# An antibody Fv against a Marchantia SKP1 protein

The binder covers a surface of helices, loops and a short strand, where charged side chains surround hydrophobic patches. It belongs to the SKP1 component POZ domain-containing protein of Marchantia polymorpha.

Target: MDTEYTLKSGDGKMFEVGMEVVSHCQLLQFVIEDTCSSLIPTPMVNGETLRDFIKLAKAMDSHPEICKEYLLNVDLPILVQLIAAADYLICTKFLELAVKVANDRVSEESCLDMLNKHLSPSRSGHYANILVEMRSMKV

Starting Fv: VH: QVQLQQSGPELVRPGASVKMSCKASGYNLTSLDMHWVKQRPGQALEWIGMIDPYNGKATLNQKFRGKATLNVDKSSNTAYMQLSSLTSEDSAVYYCARDLLELDYWGQGTTLTVSS VL: DIQMTQSPASLSASVGETVTITCRASENVDSYLTWYQQKQGKSPQLLVYNAKRLAEGVPSRFSGSGSGTQFSLKINSLQPEDFGGYFCQHDYYKHYTFGGGTKLEVK

A model of the two together, with the target as the first chain:
């Protein structure tokens, strides 16, 4: 049950992770099921971003408020890279938190511009709709 | 308010073992790595290793393999480090520190004295 | 293994002076370099993270700079409370190394 997997970043860095990270990422789960491999390439994510993502994903379930506080204070380019990584890895819980933080840090218009710039049109439209829904739920 | 409270000073004989504790308050030991750091008087900080409380897996500095053993007891919210086969070189202050992306909270330190 | 070479090992300065401490990594660590302050008899405290970001409550007379392999901590207009130890550290995926430290003493 403590099976470990190795993630390989786009720049060739290697990271050992377990289910505490893999369980957040549908892409990783899908690759594991399809290939039965313990080595999982993640070519769209560089090592710097993958390191930060792994550490935050480990804490996401038990310490979401600590993760939110970090994302609120981190440099905006780093937040954007984490959003892109969560999108690529299909980590819905992480992505929703990071997008909500981006929306809180910048205007809704700037957040949508950021999403359009860094996500595909279909994915940015998807997350724009999610932001509208989240705003409605606050009410 | 996050605090890491470490066990009190230890005076031990060479060849013995010691187990020191680091009790977390203000958050639960569930997934944030806990680090252990050695500092001899007037010397630099030296990384001993870390433990992932999610799965209990430790990563140790090669220098401390066979010397240090790291554990977490989630029920008491406490991390432990055991040092074995003590020598005078092990006399130091030992810190625990919490890691999210950097070591943001440190314990007050446990002084270990190994005297002949 | 990434080695952190910190210099100088000790430094004497007067209140009001400006000092610079350097830290060199043996390999590229991007911006993941942290500075800690350790006053005599106390545990380390976070000072600067991500090479350049001041931790909460740290005075603006502190500044960090650098990326890749060369990093500096600058302290403008030293205050009496600034004397003590300073350490750099890198954190790049299960590799954690402290620099040798700098002892900042009153002249």
């Amino acid at each position: 049950m403590d099976t470990e997997y190795t993630l390989k970043s786009g720049d060739g860095k290697m990271f050992e992770v377990g289910m505490e990270v893999v369980s957040h990422c549908q892409l990783l789960q899908f690759v594991i099921e399809d290939t039965c491999s313990s080595l999982i390439p993640t070519p769209m994510v560089n090592g710097e971003t993958l390191r930060d993502f792994i550490k935050l994903a480990k804490a996401m379930d038990s310490h979401p408020e600590i993760c939110k506080e970090y994302l609120l204070n981190v440099d905006l380019p780093i937040l954007v890279q984490l959003i892109a990584a969560a999108d690529y890895l299909i980590c819905t819980k992480f992505l929703e938190l990071a997008v909500k933080v981006a929306n809180d840090r910048v205007s809704e218009e700037s957040c949508l511009d950021m999403l359009n710039k860094h996500l595909s049109p279909s994915r940015s439209g998807h997350y724009a709709n999610i932001l509208v829904e989240m705003r409605s739920m606050k009410v | 308010q996050v605090q890491l409270q470490q066990s009190g000073p230890e005076l031990v004989r060479p060849g013995a073992s010691v187990k020191m504790s680091c009790k977390a308050s203000g958050y639960n030991l569930t997934s944030l790595d806990m680090h252990w750091v050695k500092q001899r008087p007037g010397q630099a900080l030296e990384w001993i290793g870390m433990i992932d409380p999610y799965n209990g897996k430790a990563t140790l500095n090669q220098k401390f393999r066979g010397k240090a053993t790291l554990n977490v007891d989630k029920s008491s919210n406490t991390a432990y480090m055991q040092l074995s086969s003590l020598t005078s070189e092990d006399s130091a202050v030992y810190y625990c520190a919490r890691d999210l992306l950097e070591l943001d909270y440190w314990g007050q330190g446990t002084t270990l004295t190994v005297s002949s | 293994d990434i080695q952190m070479t910190q210099s100088p090992a000790s430094l004497s300065a007067s209140v009001g002076e400006t000092v610079t401490i350097t830290c060199r990594a043996s390999e590229n660590v991007d911006s993941y370099l942290t500075w800690y302050q350790q006053k005599q008899g106390k545990s380390p405290q976070l000072l600067v993270y991500n090479a350049k970001r001041l931790a909460e409550g740290v005075p603006s007379r502190f500044s960090g700079s650098g990326s890749g392999t060369q990093f500096s901590l600058k302290i403008n207009s030293l205050q009496p409370e600034d004397f003590g130890g300073y350490f750099c550290q890198h954190d790049y995926y299960k590799h954690y190394t402290f620099g040798g430290g700098t002892k900042l003493e009153v002249k």

Binder residues are marked HC (heavy chain) or LC (light chain) and numbered sequentially along each chain; unmarked residues are the target's. All structures and outcomes here are computed, and real binding may differ.

## The rim of the interface

Round 1 puts serine in place of HC Asn28, asparagine in place of HC Lys57 and phenylalanine in place of LC Lys94. The originals, respectively, hydrogen-bond to His63, pair with Glu4 and graze Glu16. Does this variant at least match the start?

Prediction: No, it falls far short. The model cannot place it reliably, so contacts offer no explanation.

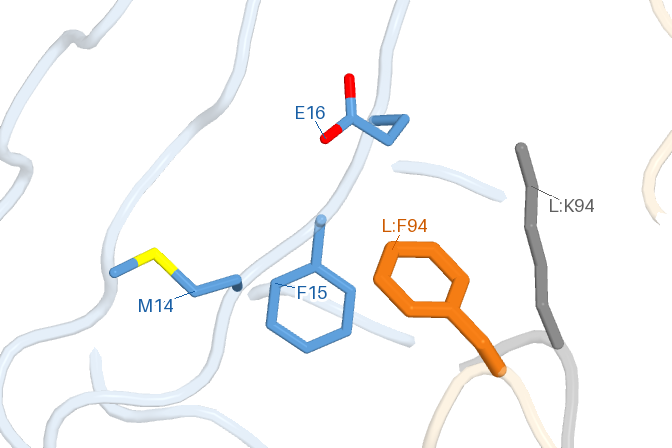
Phenylalanine (orange) in place of LC Lys94 (gray), with target Met14, Phe15 and Glu16 (blue). These views use one predicted model apiece and draw its polar contacts as dashes; some don't hold up in repeat predictions, and the text doesn't count them.

Round 2 puts asparagine in place of LC Tyr49, leucine in place of LC Asn50 and tyrosine in place of LC Arg53. The first has no stable contact, the second brushes Ile78, and the arginine bonds to Asn73 and Asp75. How well does this version bind?

Prediction: Probably far less well. No dependable pose emerges; losing the Asp75 salt bridge may contribute.

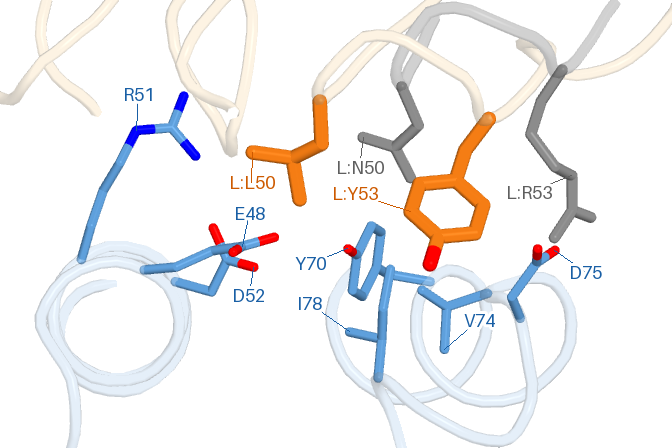
Tyrosine in place of LC Arg53 and leucine in place of LC Asn50, with Asp75 and Ile78.

## The central helix and neighboring strand

Round 3 puts isoleucine in place of HC Leu101, which lies against Asp52, Lys55, Leu56 and Tyr70. Does binding survive intact?

Prediction: Yes, and it improves. Isoleucine keeps those contacts and adds backbone hydrogen bonds to Arg51 and Lys55, while HC Leu100 reaches Tyr70. Branching nearer the backbone may seat this CDR-H3 loop better. The change is kept.

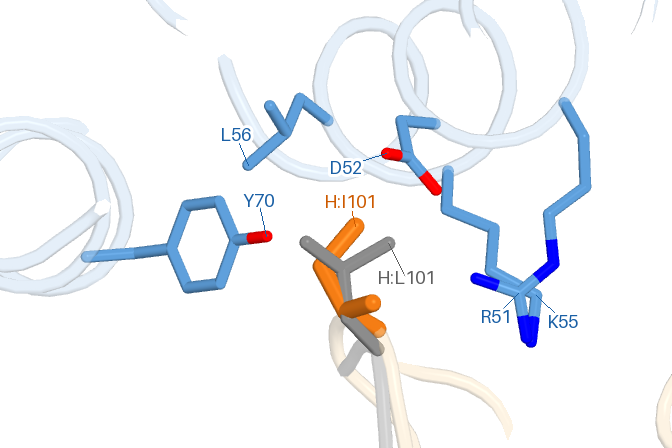
Isoleucine in place of HC Leu101, with Arg51, Asp52, Lys55, Leu56 and Tyr70.

Round 4 puts serine in place of HC Thr30, histidine in place of LC Tyr92 and tryptophan in place of LC Tyr93. The threonine hydrogen-bonds to Ser62 and His63; both tyrosines touch Phe15. Is this a step backward?

Prediction: No, more like standing still. Serine keeps only Ser62, histidine disengages, and tryptophan covers Phe15, Arg51, Ile54 and Lys55, perhaps offsetting the losses. These changes are not kept.

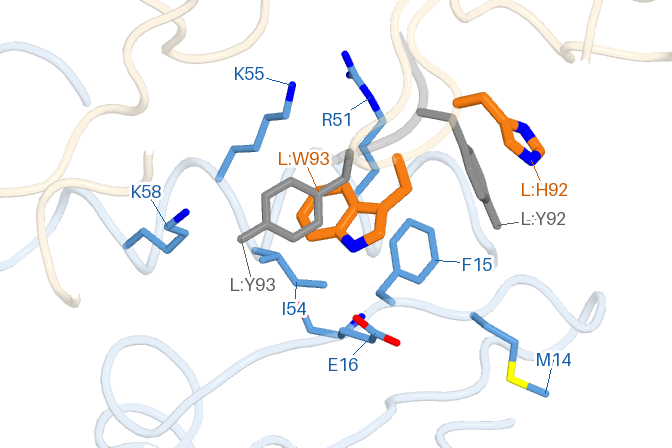
Tryptophan in place of LC Tyr93 and histidine in place of LC Tyr92, with Phe15, Arg51 and Lys55.

Round 5 puts alanine in place of HC Ser31, serine in place of LC Asp30 and methionine in place of LC Tyr32. The originals respectively bond to Lys58's backbone, pair with Lys13, and cover Gly47, Glu48 and Arg51. Does the binder hold on any differently?

Prediction: Yes, it holds on better. Alanine meets His63 and Ile66, serine hydrogen-bonds to Asp11, and methionine extends the packing to Lys13 and Phe15. HC Arg98 also pairs with Glu69. Better nonpolar fit may help, though no change can be credited alone. All three carry forward.

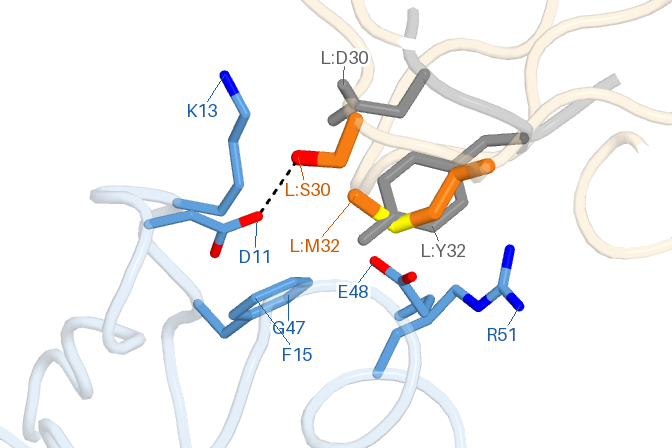
Methionine in place of LC Tyr32 and serine in place of LC Asp30, with Asp11, Lys13, Phe15 and Arg51.

## The patches around Ile66 and Phe15

Round 6 puts phenylalanine in place of both HC Tyr54 and HC Leu100, and arginine in place of LC Lys94. The tyrosine touches Glu20, the leucine Ile66, Glu69 and Tyr70, and the lysine Glu16. Does this at least equal the best design so far?

Prediction: No, it falls short. The pose moves, with HC Phe54 still on Glu20, HC Phe100 reaching Leu56 and Ala59, and arginine bridging Glu4 and Glu16. HC Asp52 nears Glu20, so repulsion may contribute.

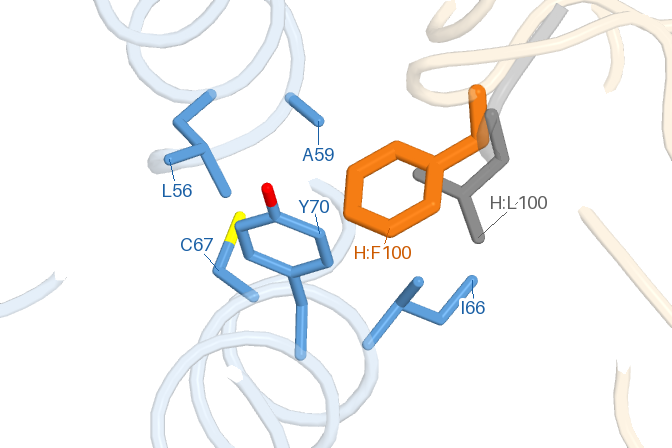
Phenylalanine in place of HC Leu100, old binder overlaid on the new pose, with Leu56, Ile66 and Tyr70.

Round 7 puts glutamate in place of LC Asn28, arginine in place of LC Val29 and valine in place of LC Tyr92. The first hydrogen-bonds to Lys13, the second grazes it, and the tyrosine contacts Lys13, Met14 and Phe15. How well does this bind?

Prediction: Probably much less well. The binder shifts, and of the new residues only arginine even brushes the target. Losing the grip on the strand is a plausible cause.

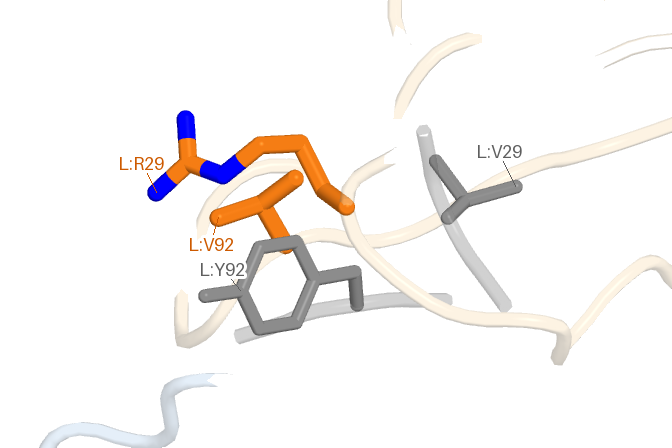
Valine in place of LC Tyr92 and arginine in place of LC Val29, old binder overlaid on the new pose.

Round 8 puts tyrosine in place of both LC Ser31 and LC Met32, and glutamate in place of LC Tyr93. Serine grazes Glu48, methionine spans strand and helix, and LC Tyr93 rests on Phe15 and Glu16. Does binding come through intact?

Prediction: No, it weakens greatly. In a shifted pose, LC Tyr31 touches Ile78, LC Tyr32 bonds to Glu48 and Asp52, and glutamate pairs with Lys13. None covers Phe15, which may be the cost.

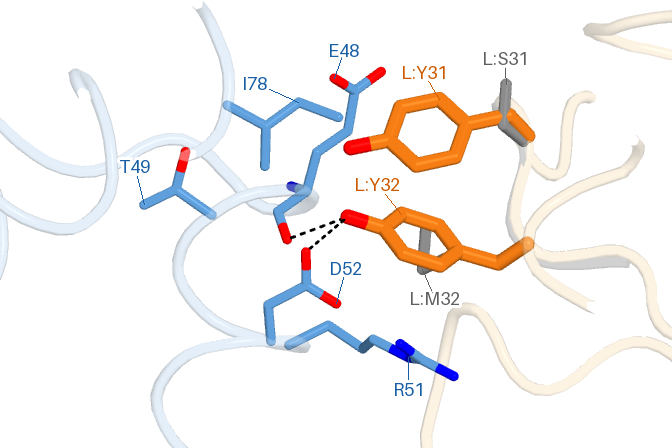
Tyrosine in place of LC Met32 and LC Ser31, old binder overlaid, with Glu48, Asp52 and Ile78.

Round 9 puts tryptophan in place of HC Tyr27, glutamate in place of LC Asp91 and phenylalanine in place of LC Tyr93. The originals respectively touch Ile66, pair with Arg51 and hydrogen-bond to Glu16's backbone. Would this set the binder back?

Prediction: Yes, binding worsens sharply. Glutamate adds a Lys55 salt bridge, but tryptophan only skims Ile66 and phenylalanine packs without the hydrogen bond. Reduced packing on Ile66, which HC Ala31 and HC Leu32 also leave, may matter.

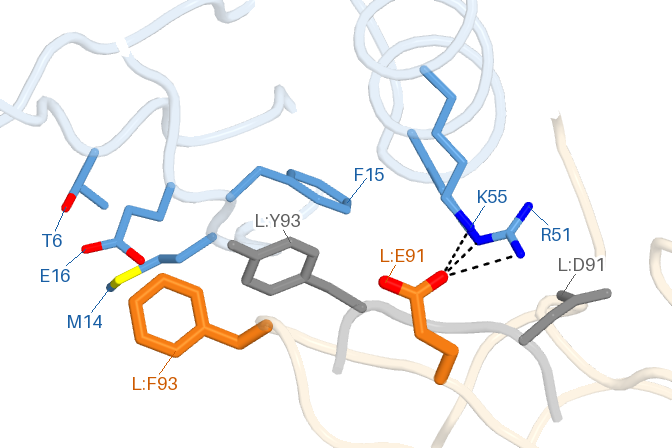
Phenylalanine in place of LC Tyr93 and glutamate in place of LC Asp91, with Phe15, Glu16, Arg51 and Lys55.

Round 10 puts isoleucine in place of HC Ala31, tryptophan in place of LC Val29 and lysine in place of LC Tyr49. Alanine touches His63 and Ile66, valine grazes Lys13, and the framework tyrosine now contacts Asp75 and Ile78. Does the grip change?

Prediction: Yes, it loosens. Isoleucine keeps only His63, tryptophan meets Lys13, and lysine finds no lasting partner. Added bulk may explain why the pose moves.

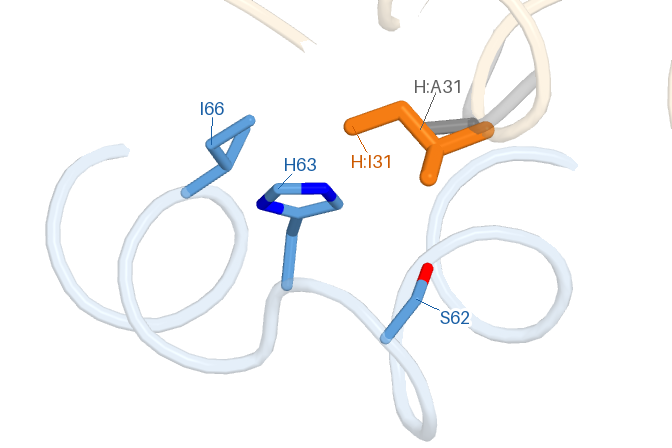
Isoleucine in place of HC Ala31, old binder overlaid, with Ser62, His63 and Ile66.

Round 11 puts only phenylalanine in place of HC Leu100, which lies against Ile66, Glu69 and Tyr70 and makes a backbone hydrogen bond to Lys55. Is this as good as the best design so far?

Prediction: No, it falls short. The ring keeps the packing partners but loses the Lys55 bond, and HC Arg98 parts from Glu69. It probably fits less well than leucine, consistent with round 6.

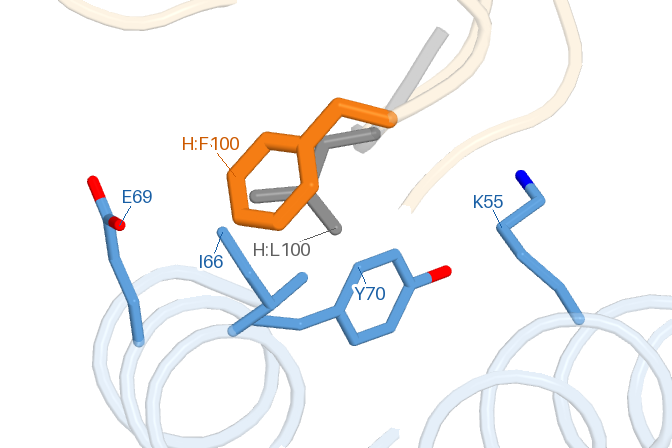
Phenylalanine in place of HC Leu100, with Lys55, Ile66, Glu69 and Tyr70.

## The flanks near Glu48 and His63

Round 12 puts valine in place of HC Leu32, arginine in place of LC Asn28 and phenylalanine in place of LC Tyr92. Leucine touches Ile66; the others hydrogen-bond to Lys13 and Met14, respectively. How well does the result bind?

Prediction: Probably far less well. The pose shifts: valine only brushes His63, arginine pairs with Glu48, and phenylalanine moves toward Arg51. Lost strand hydrogen bonds and Ile66 packing may both contribute.

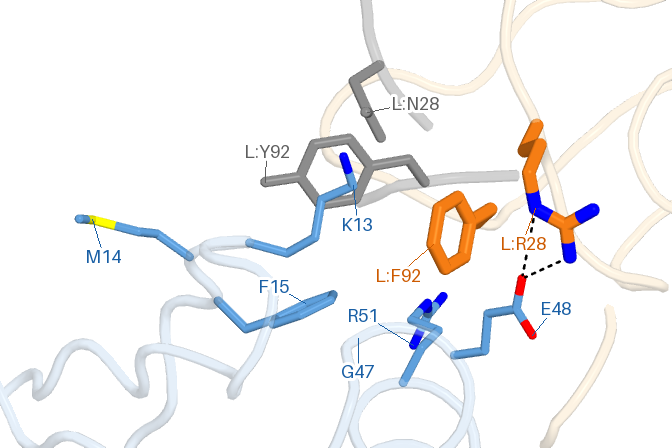
Phenylalanine in place of LC Tyr92 and arginine in place of LC Asn28, with Lys13, Glu48 and Arg51.

Round 13 puts leucine in place of both HC Arg98 and LC Lys94, and aspartate in place of LC Ser31. Arginine pairs with Glu69 and lysine with Glu16, while serine grazes Glu48. Is binding preserved?

Prediction: No, it weakens greatly. Both salt bridges vanish, although LC Leu94 still touches Glu16, and aspartate sits against the acidic Glu48. Poorer charge matching is the likely reason.

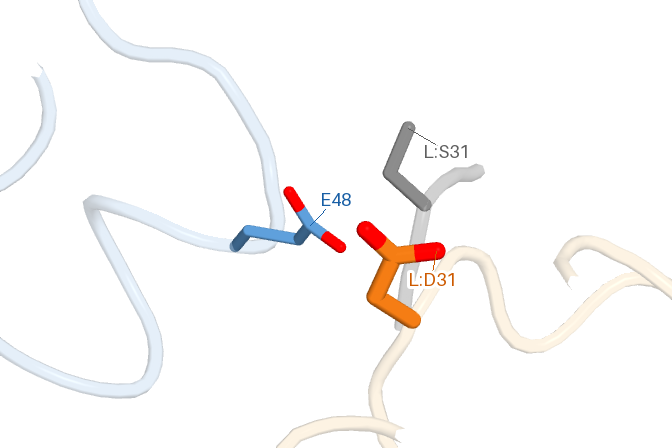
Aspartate in place of LC Ser31, with Glu48.

Round 14 puts asparagine in place of HC Tyr27, aspartate in place of HC Asn28 and glutamate in place of LC Tyr93. The first touches Ile66, the second His63, and the third Phe15 and Glu16. Would this be a step backward?

Prediction: Yes, binding worsens. None of the replacements holds a contact, suggesting that these polar groups cannot reproduce the lost packing.

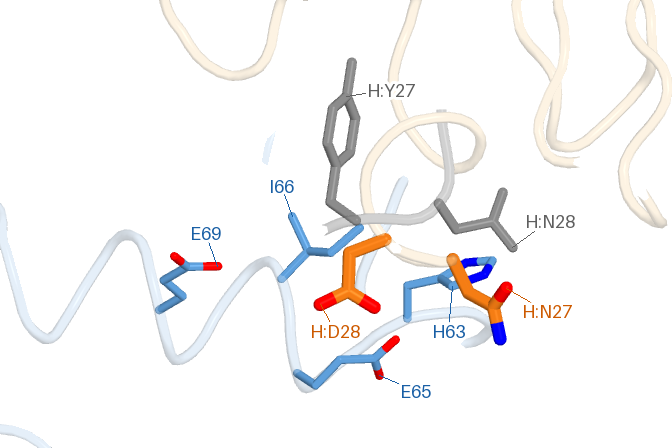
Aspartate in place of HC Asn28 and asparagine in place of HC Tyr27, with His63, Glu65 and Ile66.

## The whole interface

The best design overall combines rounds 3 and 5. It is predicted to bind far better than the start, with moderate confidence in its modelled interface.

Final Fv: VH: QVQLQQSGPELVRPGASVKMSCKASGYNLTALDMHWVKQRPGQALEWIGMIDPYNGKATLNQKFRGKATLNVDKSSNTAYMQLSSLTSEDSAVYYCARDLIELDYWGQGTTLTVSS VL: DIQMTQSPASLSASVGETVTITCRASENVSSMLTWYQQKQGKSPQLLVYNAKRLAEGVPSRFSGSGSGTQFSLKINSLQPEDFGGYFCQHDYYKHYTFGGGTKLEVK

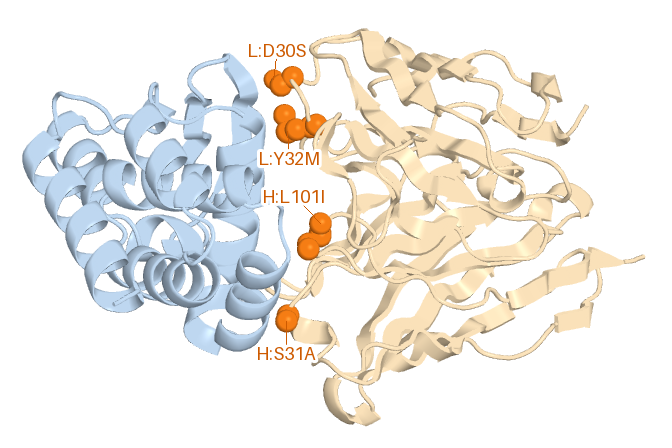
The final complex, target pale blue and binder pale orange, with changed side chains as orange spheres.

The predictions favor aliphatic side chains in CDR-H3: HC Leu100 rather than phenylalanine, and HC Ile101, which ends up against Tyr70, Asn73 and Val74. Only these positions were changed alone, so the remaining advice is less certain.

Around Ile66, the favored set is aromatic HC Tyr27, small HC Ala31 and nonpolar HC Leu32. Along the strand, it is flexible LC Met32, hydrogen-bonding LC Asn28, and LC Tyr92 and LC Tyr93, which cover Phe15 while bonding to the target's backbone. Opposite charges complete the modelled fit: HC Arg98 with Glu69, LC Arg53 with Asp75, LC Asp91 with Arg51 and LC Lys94 with Glu16. The predictions argue against removing these pairs, uncovering Phe15 or Ile66, or placing an acid beside Glu48.